Q: The target is the MntA family adenylyltransferase antitoxin of a type VII toxin-antitoxin system from Nitratifractor sp.

Target sequence: MREEKITEVLKQEKCIDFALLFGSSAKGSTHPMSDIDIALYLREPMSLLEEGALIAELESVSDRPVDLVLLNDLPQEQPKLAFSILQNHKILFQRHPEKYIEFKEQTYRHYFDQAPMFHLFDEAFIRRINSAAQ

Starting minibinder: SIEELKEEYFEKAEAIAEQMKELGLSAEFIDFFQEKVESYAPPANPEQLEKFIEFLDEFLEFLKKEQ

Folding the sequences together gives this model.
Amino acid sequence: MREEKITEVLKQEKCIDFALLFGSSAKGSTHPMSDIDIALYLREPMSLLEEGALIAELESVSDRPVDLVLLNDLPQEQPKLAFSILQNHKILFQRHPEKYIEFKEQTYRHYFDQAPMFHLFDEAFIRRINSAAQ
Amino acid sequence: SIEELKEEYFEKAEAIAEQMKELGLSAEFIDFFQEKVESYAPPANPEQLEKFIEFLDEFLEFLKKEQ
């Protein structure tokens, strides 16, 4: 019930390409003190005032604190967070399914590049290529 | 043996590639993933291959949760 009202509010914002519910709310568990964690992929940037107004409206319909995360640059900026969101989320809606696929691809690419064991081989491989070029 | 570990490693990578196709990821990204995976095995020792296999197992399990 609460999820439907959140989705209705978010759908009023035409700049949102897709929206995800993540964190404890995505697992189907709702504790009285838990934040509602919402992730947004935006076609156009949202000002801080617009973001604050959206948070206030979401808190009004849910009676819970709401935390918004913007996905557009998250794979590059916080790859572990982006990956963790994909591990456990629920799609609230999608206007552009191709954007959700693109976000997953970027997240996997950056997360894979962060794996420490693969970094050691990447460095050795680059050194061998550089040595062969001499 | 290192050959047995390499076989397991590539089997896991192929399973991941198949799961990526089922999830609708692009052919370009799947090719990128496969090229990366293929580059790691030739220089790896058994301990490194075991760690790579563990990572691929975790990643495959994650992708299966995506549907």
């Amino acid at each position: 019930m609460r999820e439907e009202k959140i989705t209705e509010v978010l759908k009023q914002e035409k700049c949102i390409d897709f929206a995800l519910l993540f964190g404890s709310s995505a697992k189907g568990s709702t504790h009285p003190m838990s934040d509602i964690d919402i992730a947004l992929y935006l076609r156009e940037p949202m000002s801080l005032l617009e973001e604050g107004a959206l948070i206030a409206e979401l808190e009004s319909v849910s009676d819970r604190p709401v935390d918004l995360v913007l996905l557009n640059d998250l794979p590059q900026e916080q790859p572990k967070l982006a990956f963790s969101i994909l591990q456990n989320h629920k799609i609230l809606f999608q206007r552009h399914p191709e954007k959700y696929i693109e976000f997953k691809e970027q997240t996997y690419r950056h997360y894979f590049d962060q794996a420490p064991m693969f970094h050691l081989f990447d460095e050795a491989f680059i050194r061998r290529i550089n040595s062969a070029a001499q | 043996s290192i050959e047995e570990l390499k076989e397991e490693y590539f089997e896991k990578a192929e399973a991941i590639a198949e799961q990526m196709k089922e999830l609708g990821l692009s052919a370009e990204f799947i090719d990128f993933f496969q090229e990366k995976v293929e580059s790691y095995a030739p220089p790896a020792n058994p301990e490194q291959l075991e760690k790579f296999i563990e990572f691929l197992d975790e990643f495959l399990e994650f992708l299966k949760k995506e549907q």

A: All the structures and outcomes here are computed predictions, unverified by experiment.

Q: In the binder, F29 on helix 2 rests against target E105, Y108 and R109, K36 grazes target F112 and D113, and F62 on helix 3 meets target F83, L86, Q87 and Y108. Do F29Q, K36Y and F62P together tend to improve or spoil binding?

A: They tend to spoil predicted binding, and the mutant has no reliable placement. Losing two aromatic rings and putting proline in a helix are plausible causes, though the edits cannot be separated.

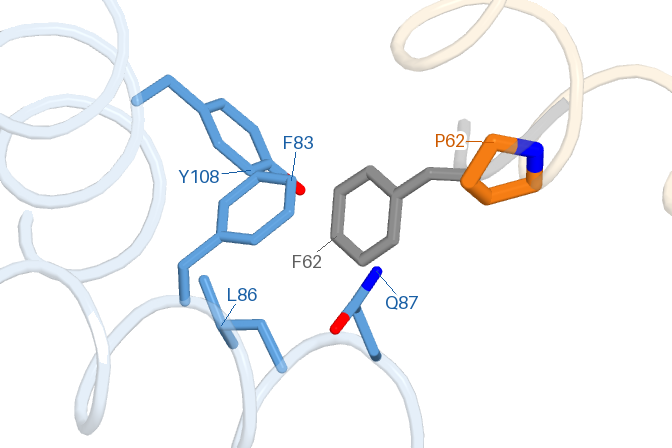
F62P is overlaid on the earlier pose, with the old side chain gray, the new one orange, and target F83, L86, Q87 and Y108 blue. In every panel, a dashed line is a polar contact in that particular model; a bond that most other predictions lack is treated as absent in the text.

Q: On binder helix 3, K51 has no steady contact, F55 lies against target Y111, F112 and A115, and E66 forms a salt bridge with target K104. Would K51M, F55M and E66V make binding worse or better?

A: Worse, by prediction, with no trustworthy bound structure. Methionine may fit the target's aromatic patch less well than a ring does, and valine cannot form the salt bridge.

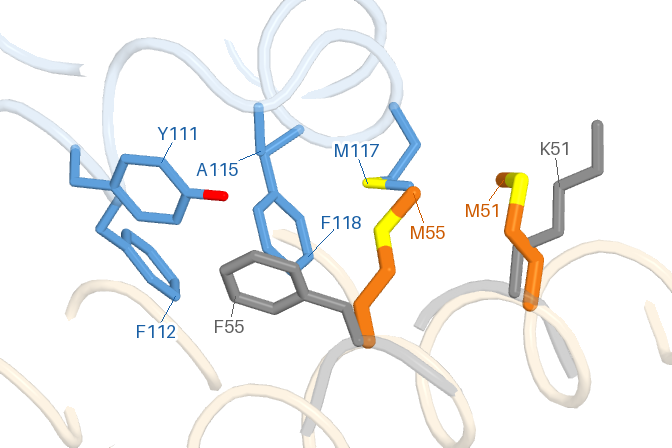
F55M and K51M are overlaid on the earlier pose near target Y111, F112, A115 and M117.

Q: In the binder's loop, L25 touches target Y108 and S26 hydrogen-bonds to target E105, while F32 on helix 2 leans on target R109. Up, down or flat: how do L25N, S26E and F32Y affect binding?

A: Down, in the model, and the new contacts are uncertain. Asparagine gives up a greasy side chain, and glutamate may repel target E105.

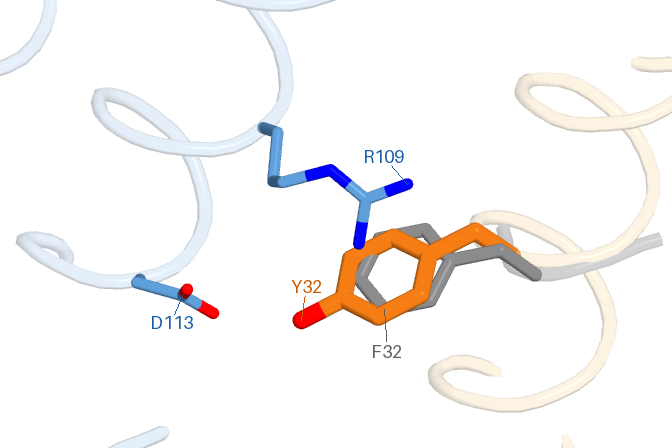
F32Y is overlaid on the earlier pose beside target R109 and D113.

Q: Binder F29 covers target E105, Y108 and R109, while binder K51 lacks a steady partner. Do F29Y and K51P make the association less stable?

A: Yes, it is predicted to be less stable, with no dependable pose. Proline probably disrupts helix 3, so this says little about the tyrosine alone.

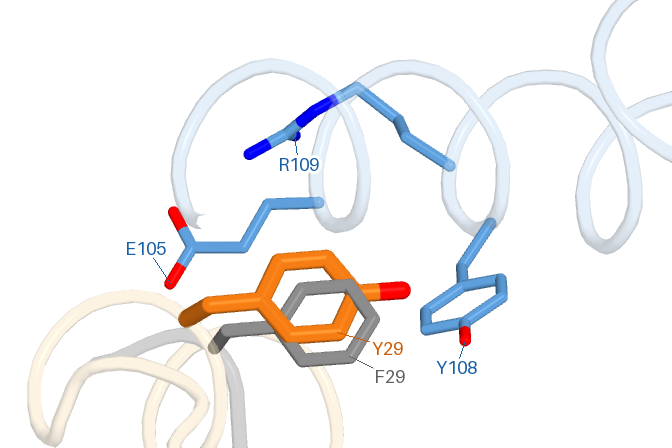
F29Y is shown with target E105, Y108 and R109.

Q: On binder helix 3, Q48 touches target F121 and L63 touches target Y108. Do Q48Y and L63E tend to improve or spoil binding?

A: They tend to spoil modelled binding, so the starting design remains the running best. The mutant's placement is unclear, but a charge in place of leucine beside the target's Y108 ring may be costly.

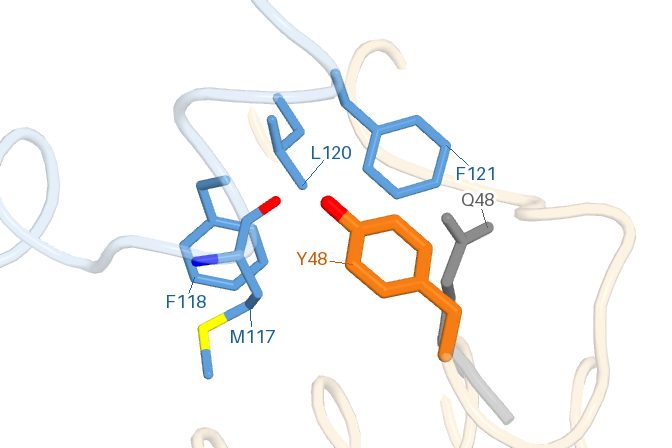
Q48Y is overlaid on the earlier pose near target M117, F118, L120 and F121.

Q: On binder helix 2, F32 rests on target R109, and K36 only brushes target F112 and D113. Would F32W and K36Y make binding worse or better?

A: Far better, by prediction, and this mutant becomes the running best. Binder W32 still lies on target R109, and Y36 hydrogen-bonds to the backbone of target F112. The broader ring may suit arginine's flat, charged end while tyrosine anchors the helix, but neither edit is tested alone. K36Y also appears in the first mutant, suggesting that its companions cause that loss.

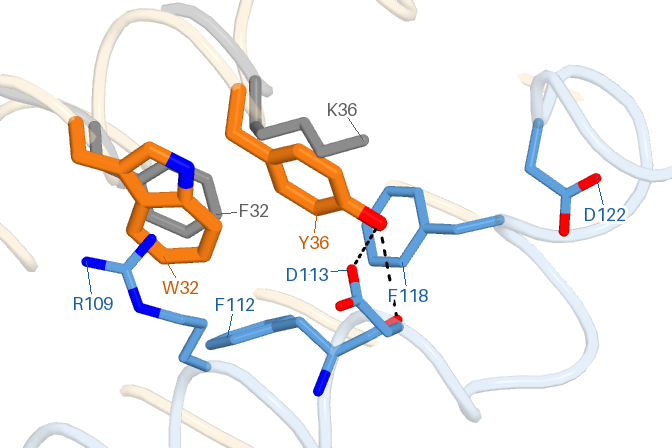
F32W and K36Y are shown with target R109, F112, D113 and F118.

Q: Binder F29 contacts target E105, Y108 and R109, and Y40, further along helix 2, contacts target F118 and F121. Is binding up, down or flat with F29L and Y40R?

A: Flat, as computed, so neither edit is kept. L29 retains only target E105, R40 just grazes target F121, and binder E66 loses a hydrogen bond to target Y108. Binder W32 and L56 gain contact with target F112, which may compensate.

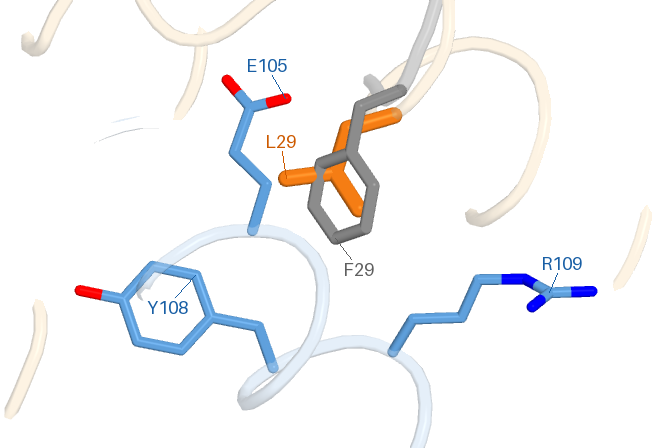
F29L is shown against target E105, Y108 and R109.

Q: Binder L23 on helix 1 skims target I101 and K104, Y40 meets target F118 and F121, and K51 has no regular partner. Do L23Q, Y40S and K51E make the association less stable?

A: No, it is predicted to be more stable, and all three edits join the running best. Q23 hydrogen-bonds to target K104, while S40 and E51 lightly touch target F121 and L120, respectively. Binder W32 gains contact with target F112, and binder Y36 with target M117. Helix 2 may be settling closer, though no single edit can take the credit.

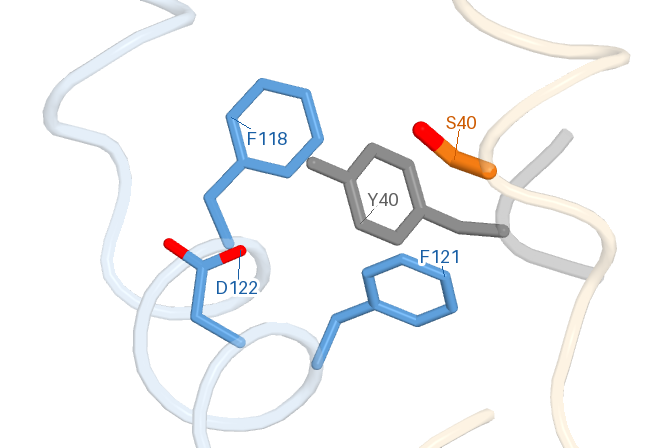
Y40S is shown beside target F118, F121 and D122.

Q: Binder M20 on helix 1 makes no steady contact, and E66 pairs with target K104. Do M20L and E66Q tend to improve or spoil binding?

A: They tend to improve predicted binding, and both are carried forward. L20 reaches target Y108, and Q66 trades the salt bridge for a hydrogen bond to the backbone of target L86. Binder Q23 loses its bond to target K104. Better burial of the tyrosine, the new backbone bond, or both may outweigh those losses.

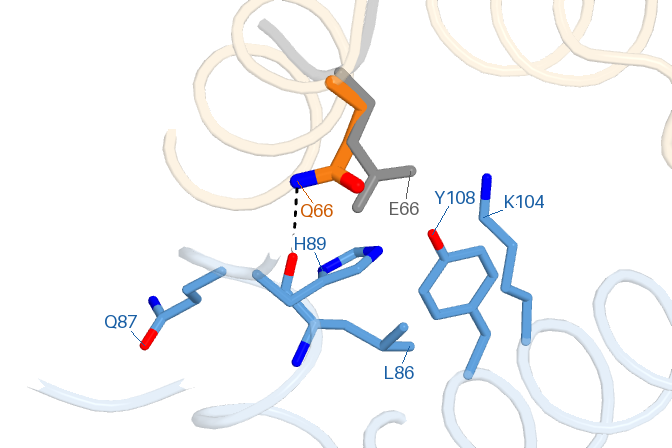
E66Q is shown among target L86, Q87, H89, K104 and Y108.

Q: Binder S26 holds target E105 through backbone and side-chain hydrogen bonds, and F55 now nestles among target Y111, F112, A115, P116 and M117. Would S26D and F55L make binding worse or better?

A: Far worse, the model predicts. D26 keeps only the backbone bond, and L55 reaches only target M117. Aspartate probably puts like charges together, while leucine seems too small to fill the ring's place.

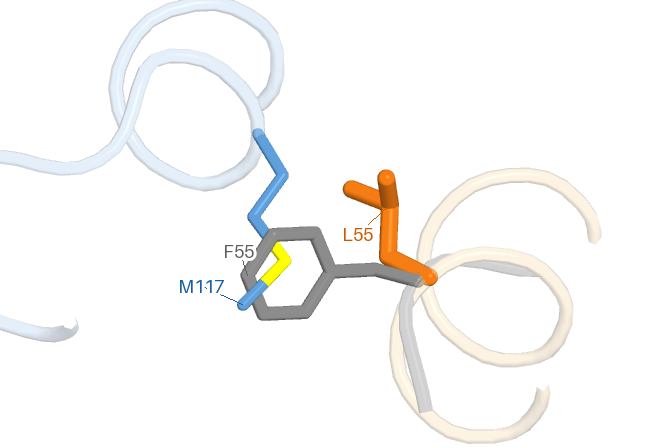
F55L is shown by target M117, with the old binder overlaid on the new pose.

Q: Binder F29 lies on target E105, Y108 and R109, F52 on helix 3 meets target P116, M117 and L120, and L63 touches target Y108. Up, down or flat for F29M, F52Y and L63N?

A: Sharply down, by prediction. M29 loses target Y108, Y52 loses target L120, and N63 hydrogen-bonds to target Y108 instead of packing there. Binder F62 also leaves target L86 and Y108, although binder Q23 now touches and hydrogen-bonds to that tyrosine and binder L25 reaches target K104. Polar bonds seem a poor substitute for hydrophobic cover around target Y108.

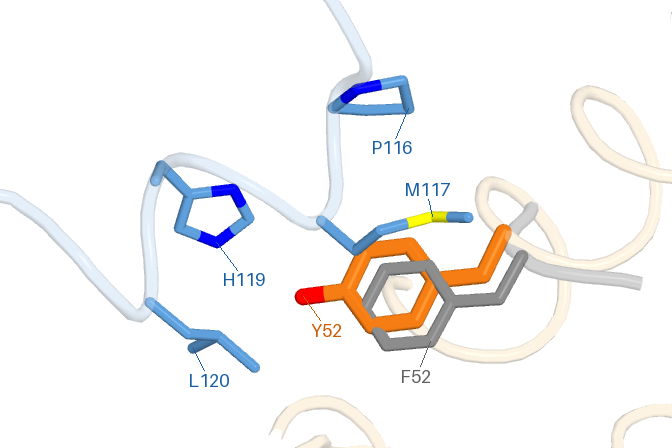
F52Y is shown with target P116, M117, H119 and L120.

Q: Binder Y36 bonds to the backbone of target F112 and rests against that residue and target M117, while E58 on helix 3 has no steady contact. Do Y36H and E58D make the association less stable?

A: No, computed stability is about the same, and the running best stands. H36 lies against target F118 instead, and D58 remains unengaged. The backbone bond appears dispensable when another ring finds a contact nearby.

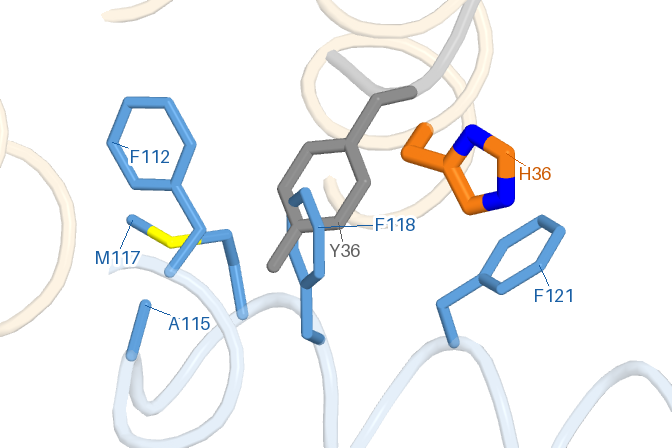
Y36H is shown near target F112, M117 and F118.

Q: Binder L25 touches target E105 and Y108, and F52 covers target P116, M117 and L120. Do L25M and F52L tend to improve or spoil binding?

A: They seem to do neither in the model, and are not kept. M25 adds target I101 and K104 to the old contacts, while L52 retains only target M117. A gain at one site may offset a loss at the other.

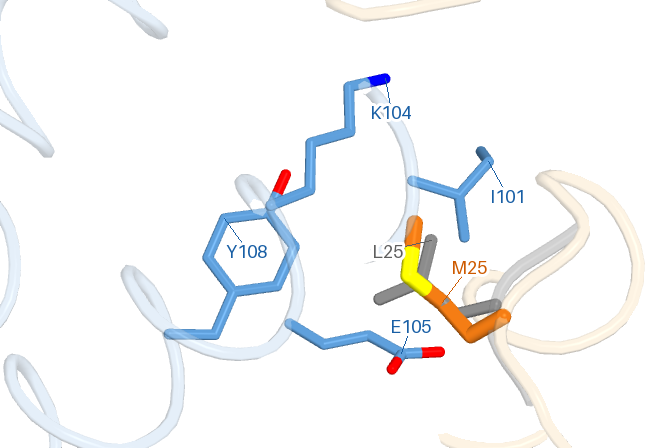
L25M is shown with target I101, K104, E105 and Y108.

Q: With binder L25 against target E105 and Y108, and Y36 against target F112 and M117, would L25K and Y36N make binding worse or better?

A: Far worse, as predicted, with no convincing placement. Lysine brings charge to a site that accepts leucine or methionine, and asparagine lacks the ring shared by tyrosine and histidine. Either could be responsible.

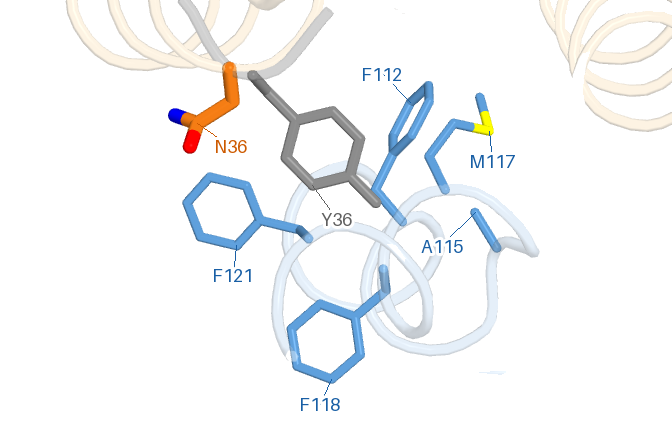
Y36N is overlaid on the earlier pose near target F112, M117 and F118.

Q: Binder loop residues S1 and P43 have no steady contacts, and S40 touches target M117. Do S1N, S40Y and P43A send binding up or down, or leave it flat?

A: Predicted binding is flat, so the running best is unchanged. Y40 meets target F118, F121 and D122, hydrogen-bonding to the aspartate. A43 grazes target F121, F125 and R128, and N1 stays free. The contacts do not explain the lack of gain.

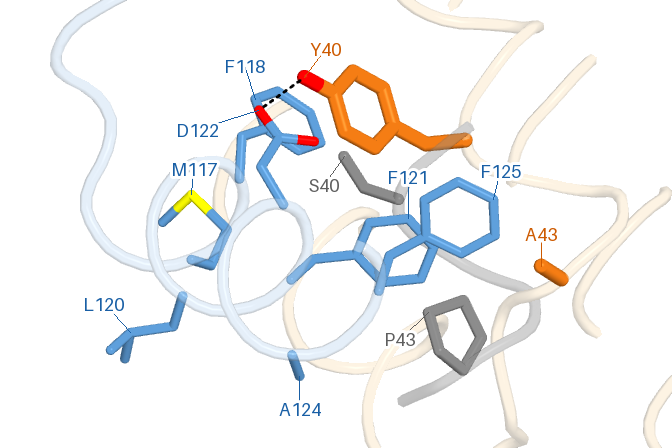
S40Y and P43A are shown with target M117, F118, F121, D122 and F125.

Q: Binder Q23 now only skims target I101 and K104, and P43 has no regular partner. Do Q23G and P43F make the association less stable?

A: No, modelled stability is about the same, and neither edit is kept. G23 skims the same residues, and F43 reaches target R127. Both positions are probably peripheral.

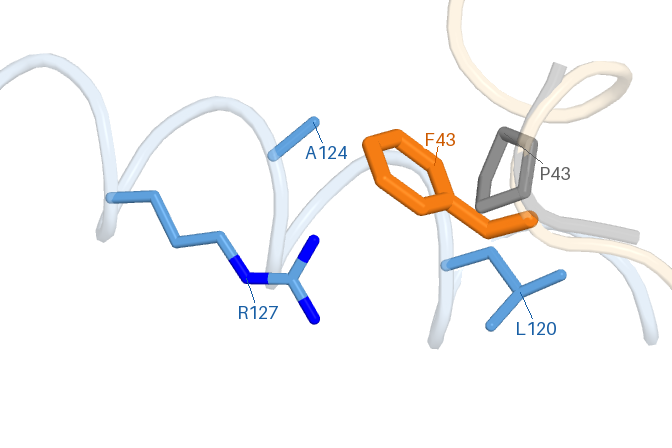
P43F is shown near target L120, A124 and R127.

Q: Which design is best overall?

A: The one carrying M20L, L23Q, F32W, K36Y, Y40S, K51E and E66Q. It is predicted to bind far better than the start, with a confidently modelled interface.

Its sequence: SIEELKEEYFEKAEAIAEQLKEQGLSAEFIDWFQEYVESSAPPANPEQLEEFIEFLDEFLEFLKKQQ

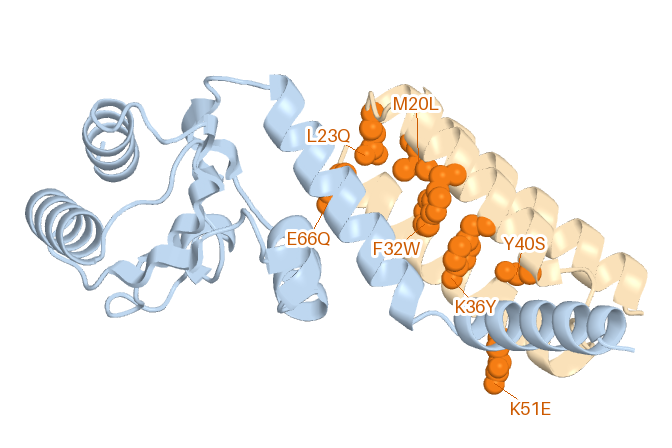
The whole final complex shows the target in pale blue and the binder in pale orange, with side chains that differ from the start as orange spheres.

Q: What does this target want from a binder?

A: The predictions favor hydrophobic cover over its helical face. Binder L20, L25, F29, F59, F62 and L63 surround target Y108, with F62 extending to target F83 and L86. Binder F33, F55 and F59 meet target F112, and binder F52 covers target P116, M117 and L120. They also favor tryptophan at binder position 32, against target R109, together with a ring at 36. Neutral hydrogen-bonding groups suit the edges: binder S26 for target E105, and binder Q66 for the backbone of target L86.

Binder positions 23, 40 and 43 tolerate variety, and leucine appears acceptable at 29 or 52. Because the edits come in groups, the warnings are inferences, but the predictions favor avoiding proline within helix 3, acidic residues at 26, polar or charged residues at 25 and 63, and loss of the aromatic ring at 55.